Q: The target is Regulator of CtrA degradation: MGKVATTVNWLDRTFDETMSLLIEAEQYHAYRFEHQVRHLVPVKRLALTKESLRVTSRLSHMMSWLMSEKAILNDEITRQDFAQNTQPLAQEDICVEPTNTPIEDCPRALQSLRRRSWELFMRATRIEGMLRQ

The starting binder is: MTRSEYVQLFDELDDSDLTAAEIVEVLEEIEDELLRKRKRAAKSGKNGPKRVDVYDLAIIIARILIGIFRKA

Folding the sequences together gives this model.
């Protein structure tokens, strides 16, 4: 297996993992989120809403980055154009904020999405950092 | 809608002073437009499948946001 096959492997795996999390987040927020948080006092509902938006922001930035990396691989844009026109993922302050702070009454599914989206995003910041060198 | 456009849209919604109900209305209009664009892209020539992927992602994100704000 050559260098090109290895490069396509990590990009495809990361794209698939991110897509899987997006689908889980979509199903969770379409069918479960409101039911699980409607019984909470407003300050707790707001805190969980903010974390759901953070998960969404992470996955949105991940997909934008992955699409750009695919475009670079396919010679549709250059790495220089990408780097000049985009902020590094590590500079998305909302997305990099650690997720290990407990949130009271956080549903298990949302805590799982919090953790996995953060871990995936942080892995992406490391990969992008190496690619921008 | 391009990859950059949907990220920018979500940033604009975060900065707005719209109510949750107004945000849902905007997102539902965006979802409808994305579904129409996806249908057109599915019928297009050589770039159609790539555009379908972009629209699918934007639709998923819009649906997540609708779910977050519905009945907020």
């Amino acid at each position: 297996m050559g260098k090109v096959a290895t490069t396509v492997n990590w990009l495809d795996r990361t794209f698939d993992e991110t897509m899987s999390l997006l689908i889980e987040a979509e199903q969770y927020h379409a069918y479960r989120f409101e039911h699980q948080v409607r019984h909470l006092v407003p300050v707790k509902r707001l805190a969980l809403t903010k974390e759901s938006l953070r998960v969404t922001s992470r996955l949105s930035h991940m997909m934008s980055w992955l699409m750009s990396e695919k475009a670079i691989l396919n010679d549709e844009i250059t790495r220089q154009d990408f780097a000049q026109n985009t902020q590094p993922l590590a500079q998305e302050d909302i997305c990099v904020e650690p997720t290990n702070t407990p949130i009271e009454d956080c549903p298990r599914a949302l805590q799982s999405l919090r953790r996995r989206s953060w871990e995936l995003f942080m892995r992406a910041t490391r990969i992008e950092g190496m690619l921008r060198q | 809608m391009t990859r950059s456009e949907y990220v920018q849209l979500f940033d604009e919604l975060d900065d707005s002073d719209l109510t949750a109900a107004e945000i849902v209305e905007v997102l539902e209009e965006i979802e409808d437009e994305l579904l129409r664009k996806r249908k057109r892209a599915a019928k297009s020539g050589k770039n159609g499948p790539k555009r379908v992927d972009v629209y699918d992602l934007a639709i998923i994100i819009a649906r997540i946001l609708i779910g977050i704000f519905r009945k907020a």

A: Every structure and outcome here is a computer prediction, with no laboratory measurement behind it.

Q: The first mutant has R to F at position 3, in binder helix 1, where arginine lies against target S64 and M67. Is it predicted to improve on the starting design?

A: Yes, greatly, and it becomes the reference for comparison. Phenylalanine keeps both contacts and adds target M63, while binder V7 meets target S60 and binder D11 hydrogen-bonds to target H61. A hydrophobic side chain probably suits these methionines better than a charged one.

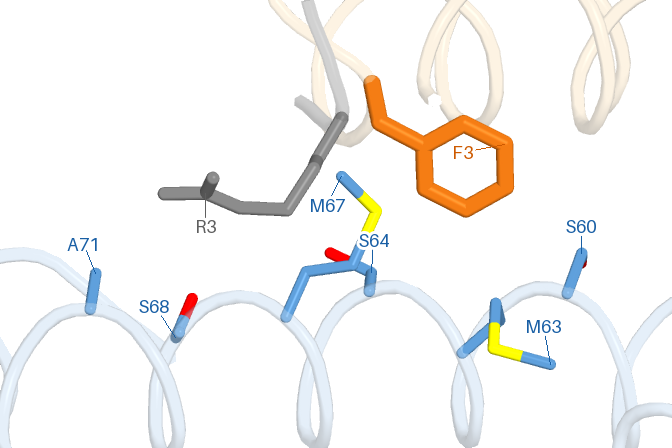
R to F at position 3, with the old side chain gray, the new one orange, and target residues including M63, S64 and M67 blue. Only one of the repeated predictions is pictured each time, with dashes for its possible hydrogen bonds; the discussion ignores those that don't recur across predictions.

Q: Does D to L at position 11, giving up that hydrogen bond to target H61, lower predicted binding?

A: No, it holds level, and the reference stays. Leucine rests on target S57 instead, so the bond seems dispensable.

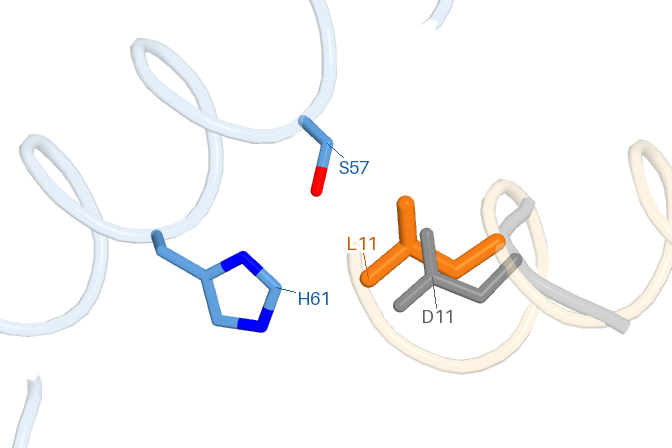
D to L at position 11, near target S57 and H61.

Q: Take F to S at position 3 with I to W at position 64. The phenylalanine touches target M63, S64 and M67, and the isoleucine, in helix 3, touches target L22, A25, E26, H29 and T56. Does predicted binding strengthen or weaken?

A: It weakens sharply, so neither is kept. No reliable bound arrangement emerges. Serine may leave the methionines uncovered and tryptophan may be too bulky, but their effects can't be separated.

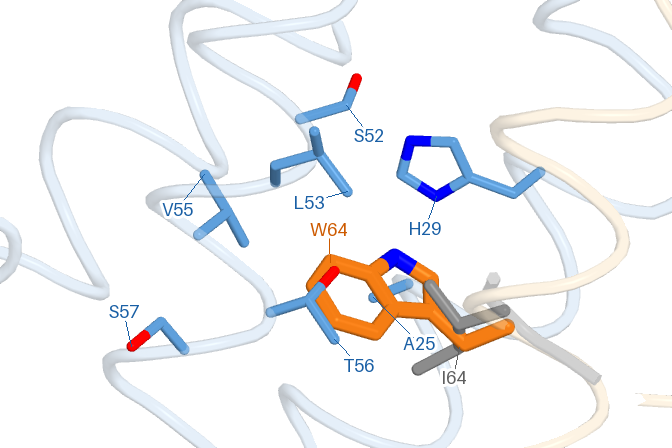
I to W at position 64, overlaid on the earlier design's pose near target A25, H29 and T56.

Q: Binder D14 grazes target L53, and binder L57 sits against target M19, M63 and M67. Would D to V at position 14 with L to T at position 57 tighten the modelled grip?

A: Yes, and both enter the reference. Valine settles against target L53, threonine keeps leucine's partners, and binder I61 gains target L22. Replacing a charge beside a leucine plausibly helps, though neither substitution is tested alone.

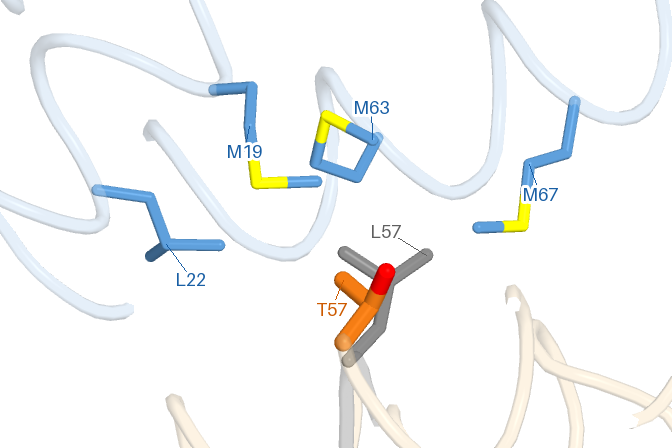
L to T at position 57, near target M19, L22, M63 and M67.

Q: Binder L65 contacts target T56, and binder I68 contacts target H29, S52 and L53. Where do the predictions place L to Q at position 65 with I to F at position 68?

A: Far below the reference, which stands. Glutamine hardly reaches T56, and phenylalanine lies on target T49 and L53, losing H29 and S52. Binder R63 also loses its salt bridge to target E26. Added polarity, added bulk or both may unseat the helix.

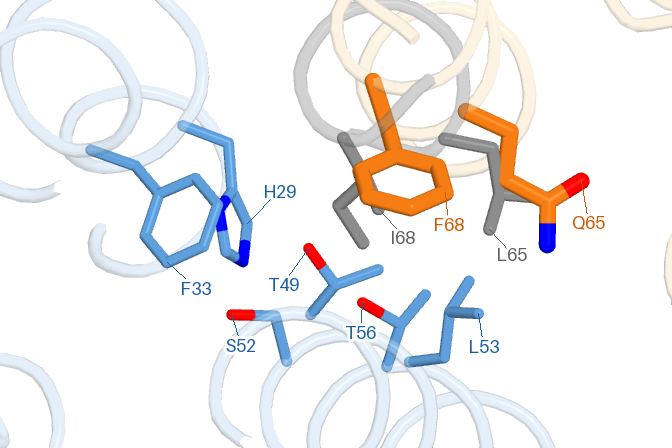
L to Q at position 65 and I to F at position 68, near target H29, T49, L53 and T56.

Q: Consider V to I at position 7, which touches target S60 and H61, with I to L at position 64, among target L22, A25, E26, H29 and T56. If built, would this be expected to beat the reference?

A: Probably not; they would be even, so the reference stays. Position 7 loses H61 and position 64 loses L22, but these similar side chains keep their other partners.

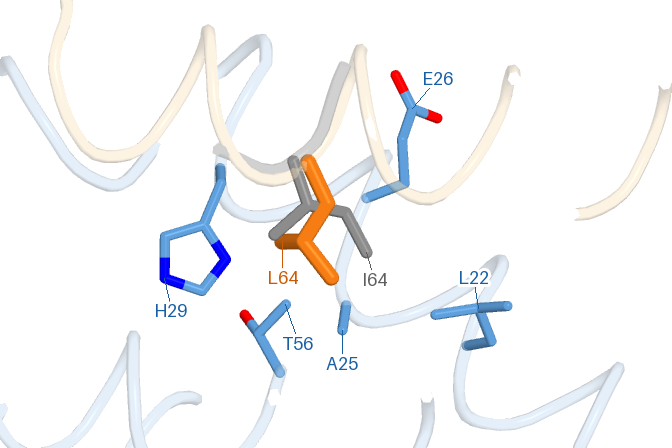
I to L at position 64, near target L22, E26, H29 and T56.

Q: Binder D53 only brushes target M67, and binder K71 lies against target E34. Would adopting D to L at position 53 with K to A at position 71 improve predicted binding?

A: Yes, and this becomes the reference. Leucine covers target F15 and M67, while alanine fits against target F33 and E34. Shedding charge near hydrophobic residues may help at either site.

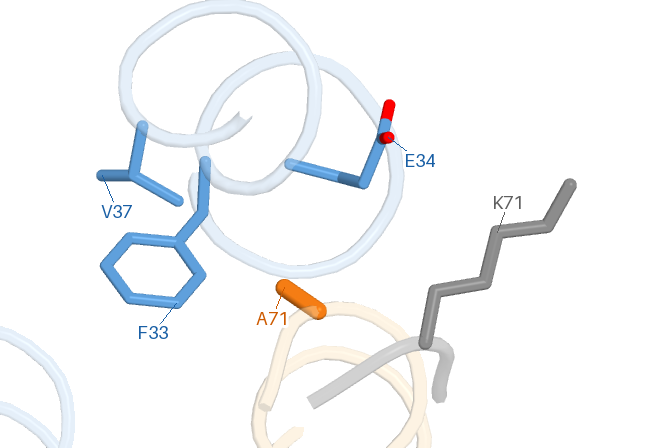
K to A at position 71, near target F33, E34 and V37.

Q: L to K at position 35 and R to K at position 51 replace residues with no lasting target contact. Is this mutant predicted to bind less well?

A: No, about as well, and it is set aside. Neither lysine engages the target steadily.

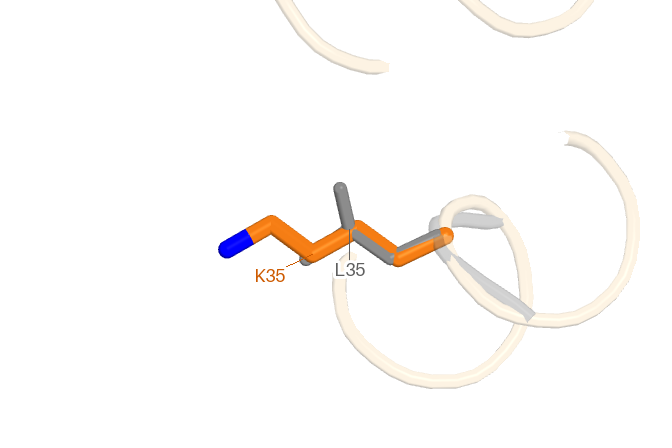
L to K at position 35, with no target residue near enough to draw.

Q: Is F to I at position 3, where the ring meets target M63, S64 and M67, predicted to strengthen or weaken binding?

A: Neither, so phenylalanine stays. Isoleucine keeps S64 and M67 but loses M63, suggesting that hydrophobic character matters more than the ring.

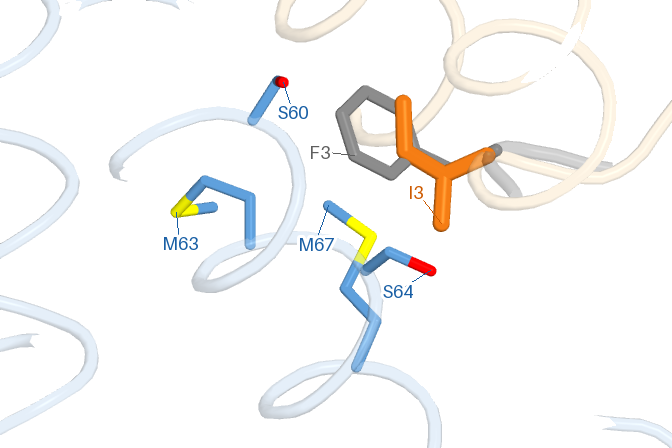
F to I at position 3, near target M63, S64 and M67.

Q: Would F to Y at position 3, on that same patch, strengthen the modelled grip alongside I to H at position 68, which touches target H29, S52 and L53?

A: No, it weakens greatly, and both are dropped. Both residues keep the old partners, while tyrosine hydrogen-bonds to the backbone of target S60, and histidine to target H29, S52 and T56. Burying polar groups at either site may cost more than those bonds repay.

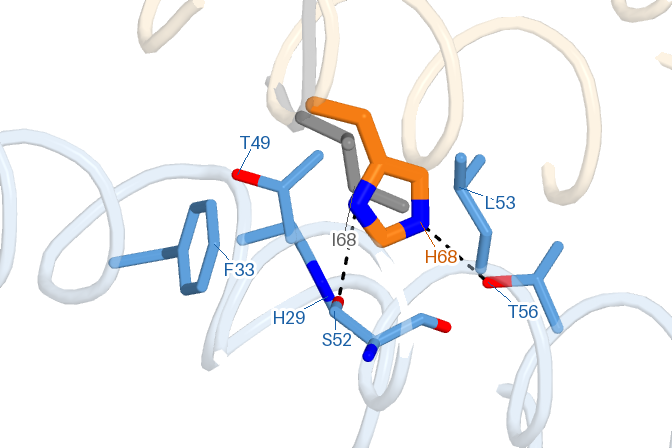
I to H at position 68, near target H29, S52, L53 and T56.

Q: Binder G67 skims target H29 and F33. Where is G to N at position 67 predicted to land?

A: On par with the reference, so glycine stays. Asparagine leans on H29 without evident benefit.

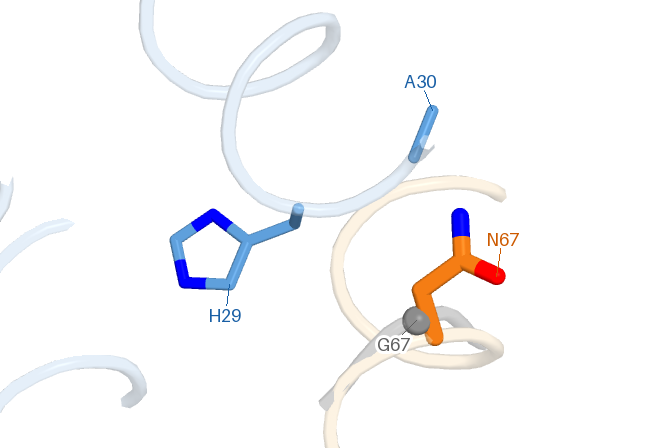
G to N at position 67, near target H29 and A30.

Q: Binder L34, in helix 2, has no stable target contact. Would a mutant built with L to I at position 34 be expected to beat the reference?

A: Probably not; they come out even, and leucine stays. Isoleucine finds no steady partner either.

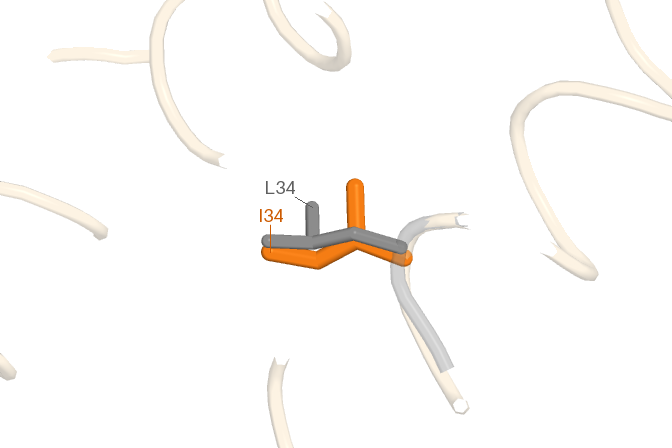
L to I at position 34, with no target residue in drawing range.

Q: Binder L53 covers target F15 and M67, and binder R63 forms a salt bridge with target E26. Would L to M at position 53 with R to L at position 63 be a predicted improvement?

A: No, a sideways move, and the reference holds. Methionine covers the same pair, and leucine still touches E26, so the charge pairing appears optional.

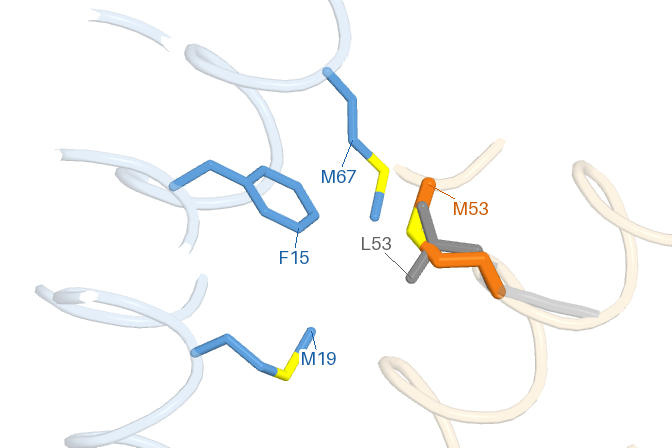
L to M at position 53, near target F15, M19 and M67.

Q: D to N at position 11 alters the hydrogen-bond partner of target H61, and L to G at position 53 removes the side chain on target F15 and M67. Does predicted binding suffer?

A: No, it is about equal, and the reference is unchanged. Asparagine scarcely reaches H61, and glycine scarcely reaches M67. The contacts don't explain this tolerance.

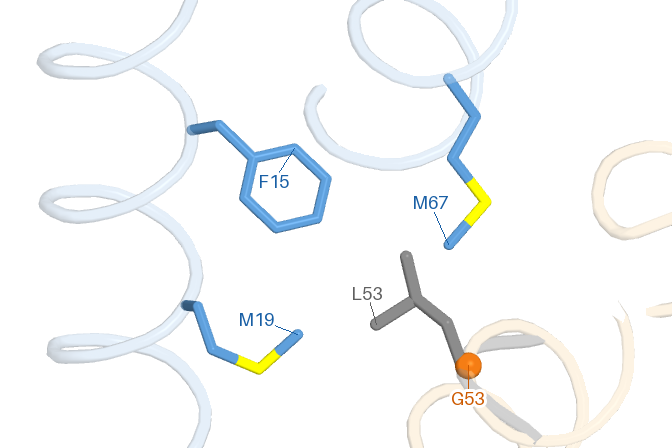
L to G at position 53, near target F15, M19 and M67.

Q: Binder V7 touches target S60 and H61, and binder K50 forms a salt bridge with target E76. Which way does predicted binding move with V to S at position 7 and K to E at position 50?

A: It stays about the same, and neither is kept. Serine hydrogen-bonds to S60, while glutamate sits near the like-charged E76. That residue lies in a loop, which might ease the repulsion.

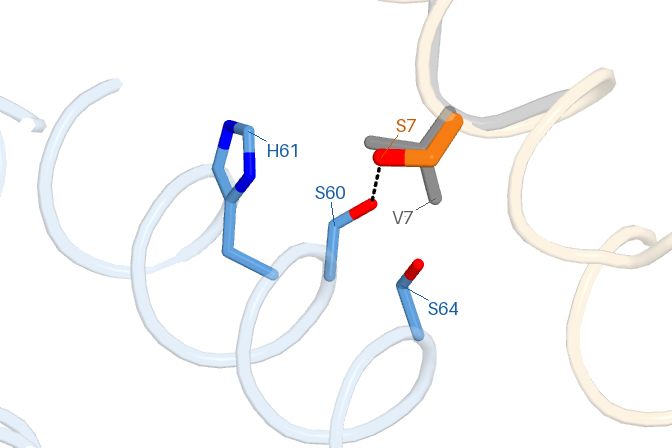
V to S at position 7, near target S60, H61 and S64.

Q: Binder T57 meets target M19, M63 and M67, and binder I64 meets target L22, A25, E26, H29 and T56. Would T to V at position 57 with I to L at position 64 firm up the modelled grip?

A: No, it stays roughly where it was, as does the reference. Valine, shaped much like threonine, keeps the methionine contacts, and leucine again loses L22.

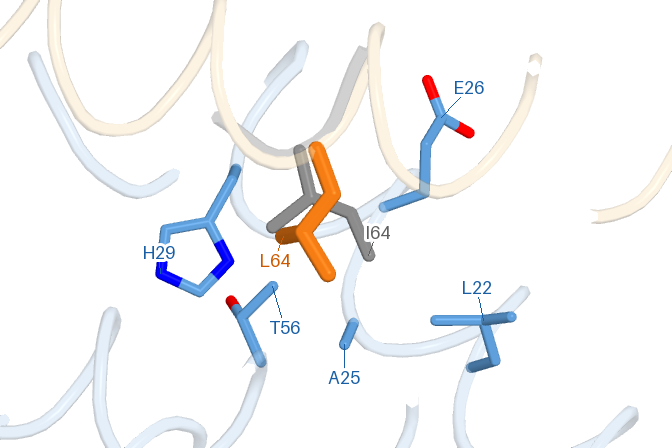
I to L at position 64, near target L22, A25, H29 and T56.

Q: Which design ranks highest overall?

A: The current reference, predicted to bind far better than the start. It carries F3, V14, L53, T57 and A71: MTFSEYVQLFDELVDSDLTAAEIVEVLEEIEDELLRKRKRAAKSGKNGPKRVLVYDTAIIIARILIGIFRAA

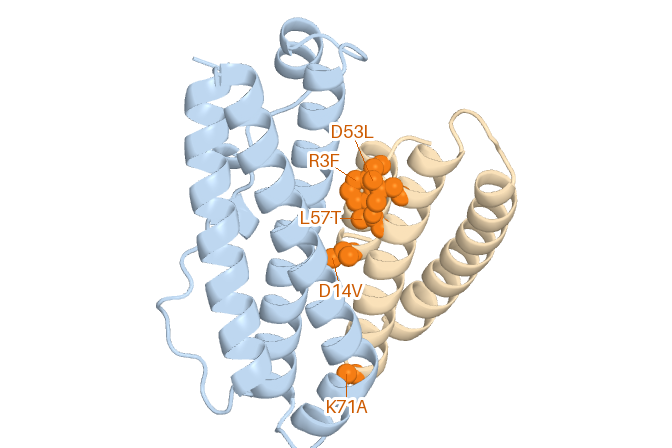
The final complex, with the target pale blue, the binder pale orange and side chains that differ from the start as orange spheres.

Q: What does this target want from a binder?

A: The predictions favor a largely hydrophobic face on binder helices 1 and 3. The target's methionine patch suits phenylalanine or isoleucine at binder position 3 and threonine or valine at 57. Binder I64, L65 and I68 cover the surface around target H29, L53 and T56, where medium-sized aliphatic side chains fare best. Uncharged residues at binder positions 14, 53 and 71 accompany gains, though none is isolated, while the polar contacts at 11, 50 and 63 appear dispensable.

The predictions disfavor arginine at binder position 3. From paired substitutions only, they also caution against polar side chains at 3, 65 and 68, and large rings at 64 and 68, even where new hydrogen bonds form.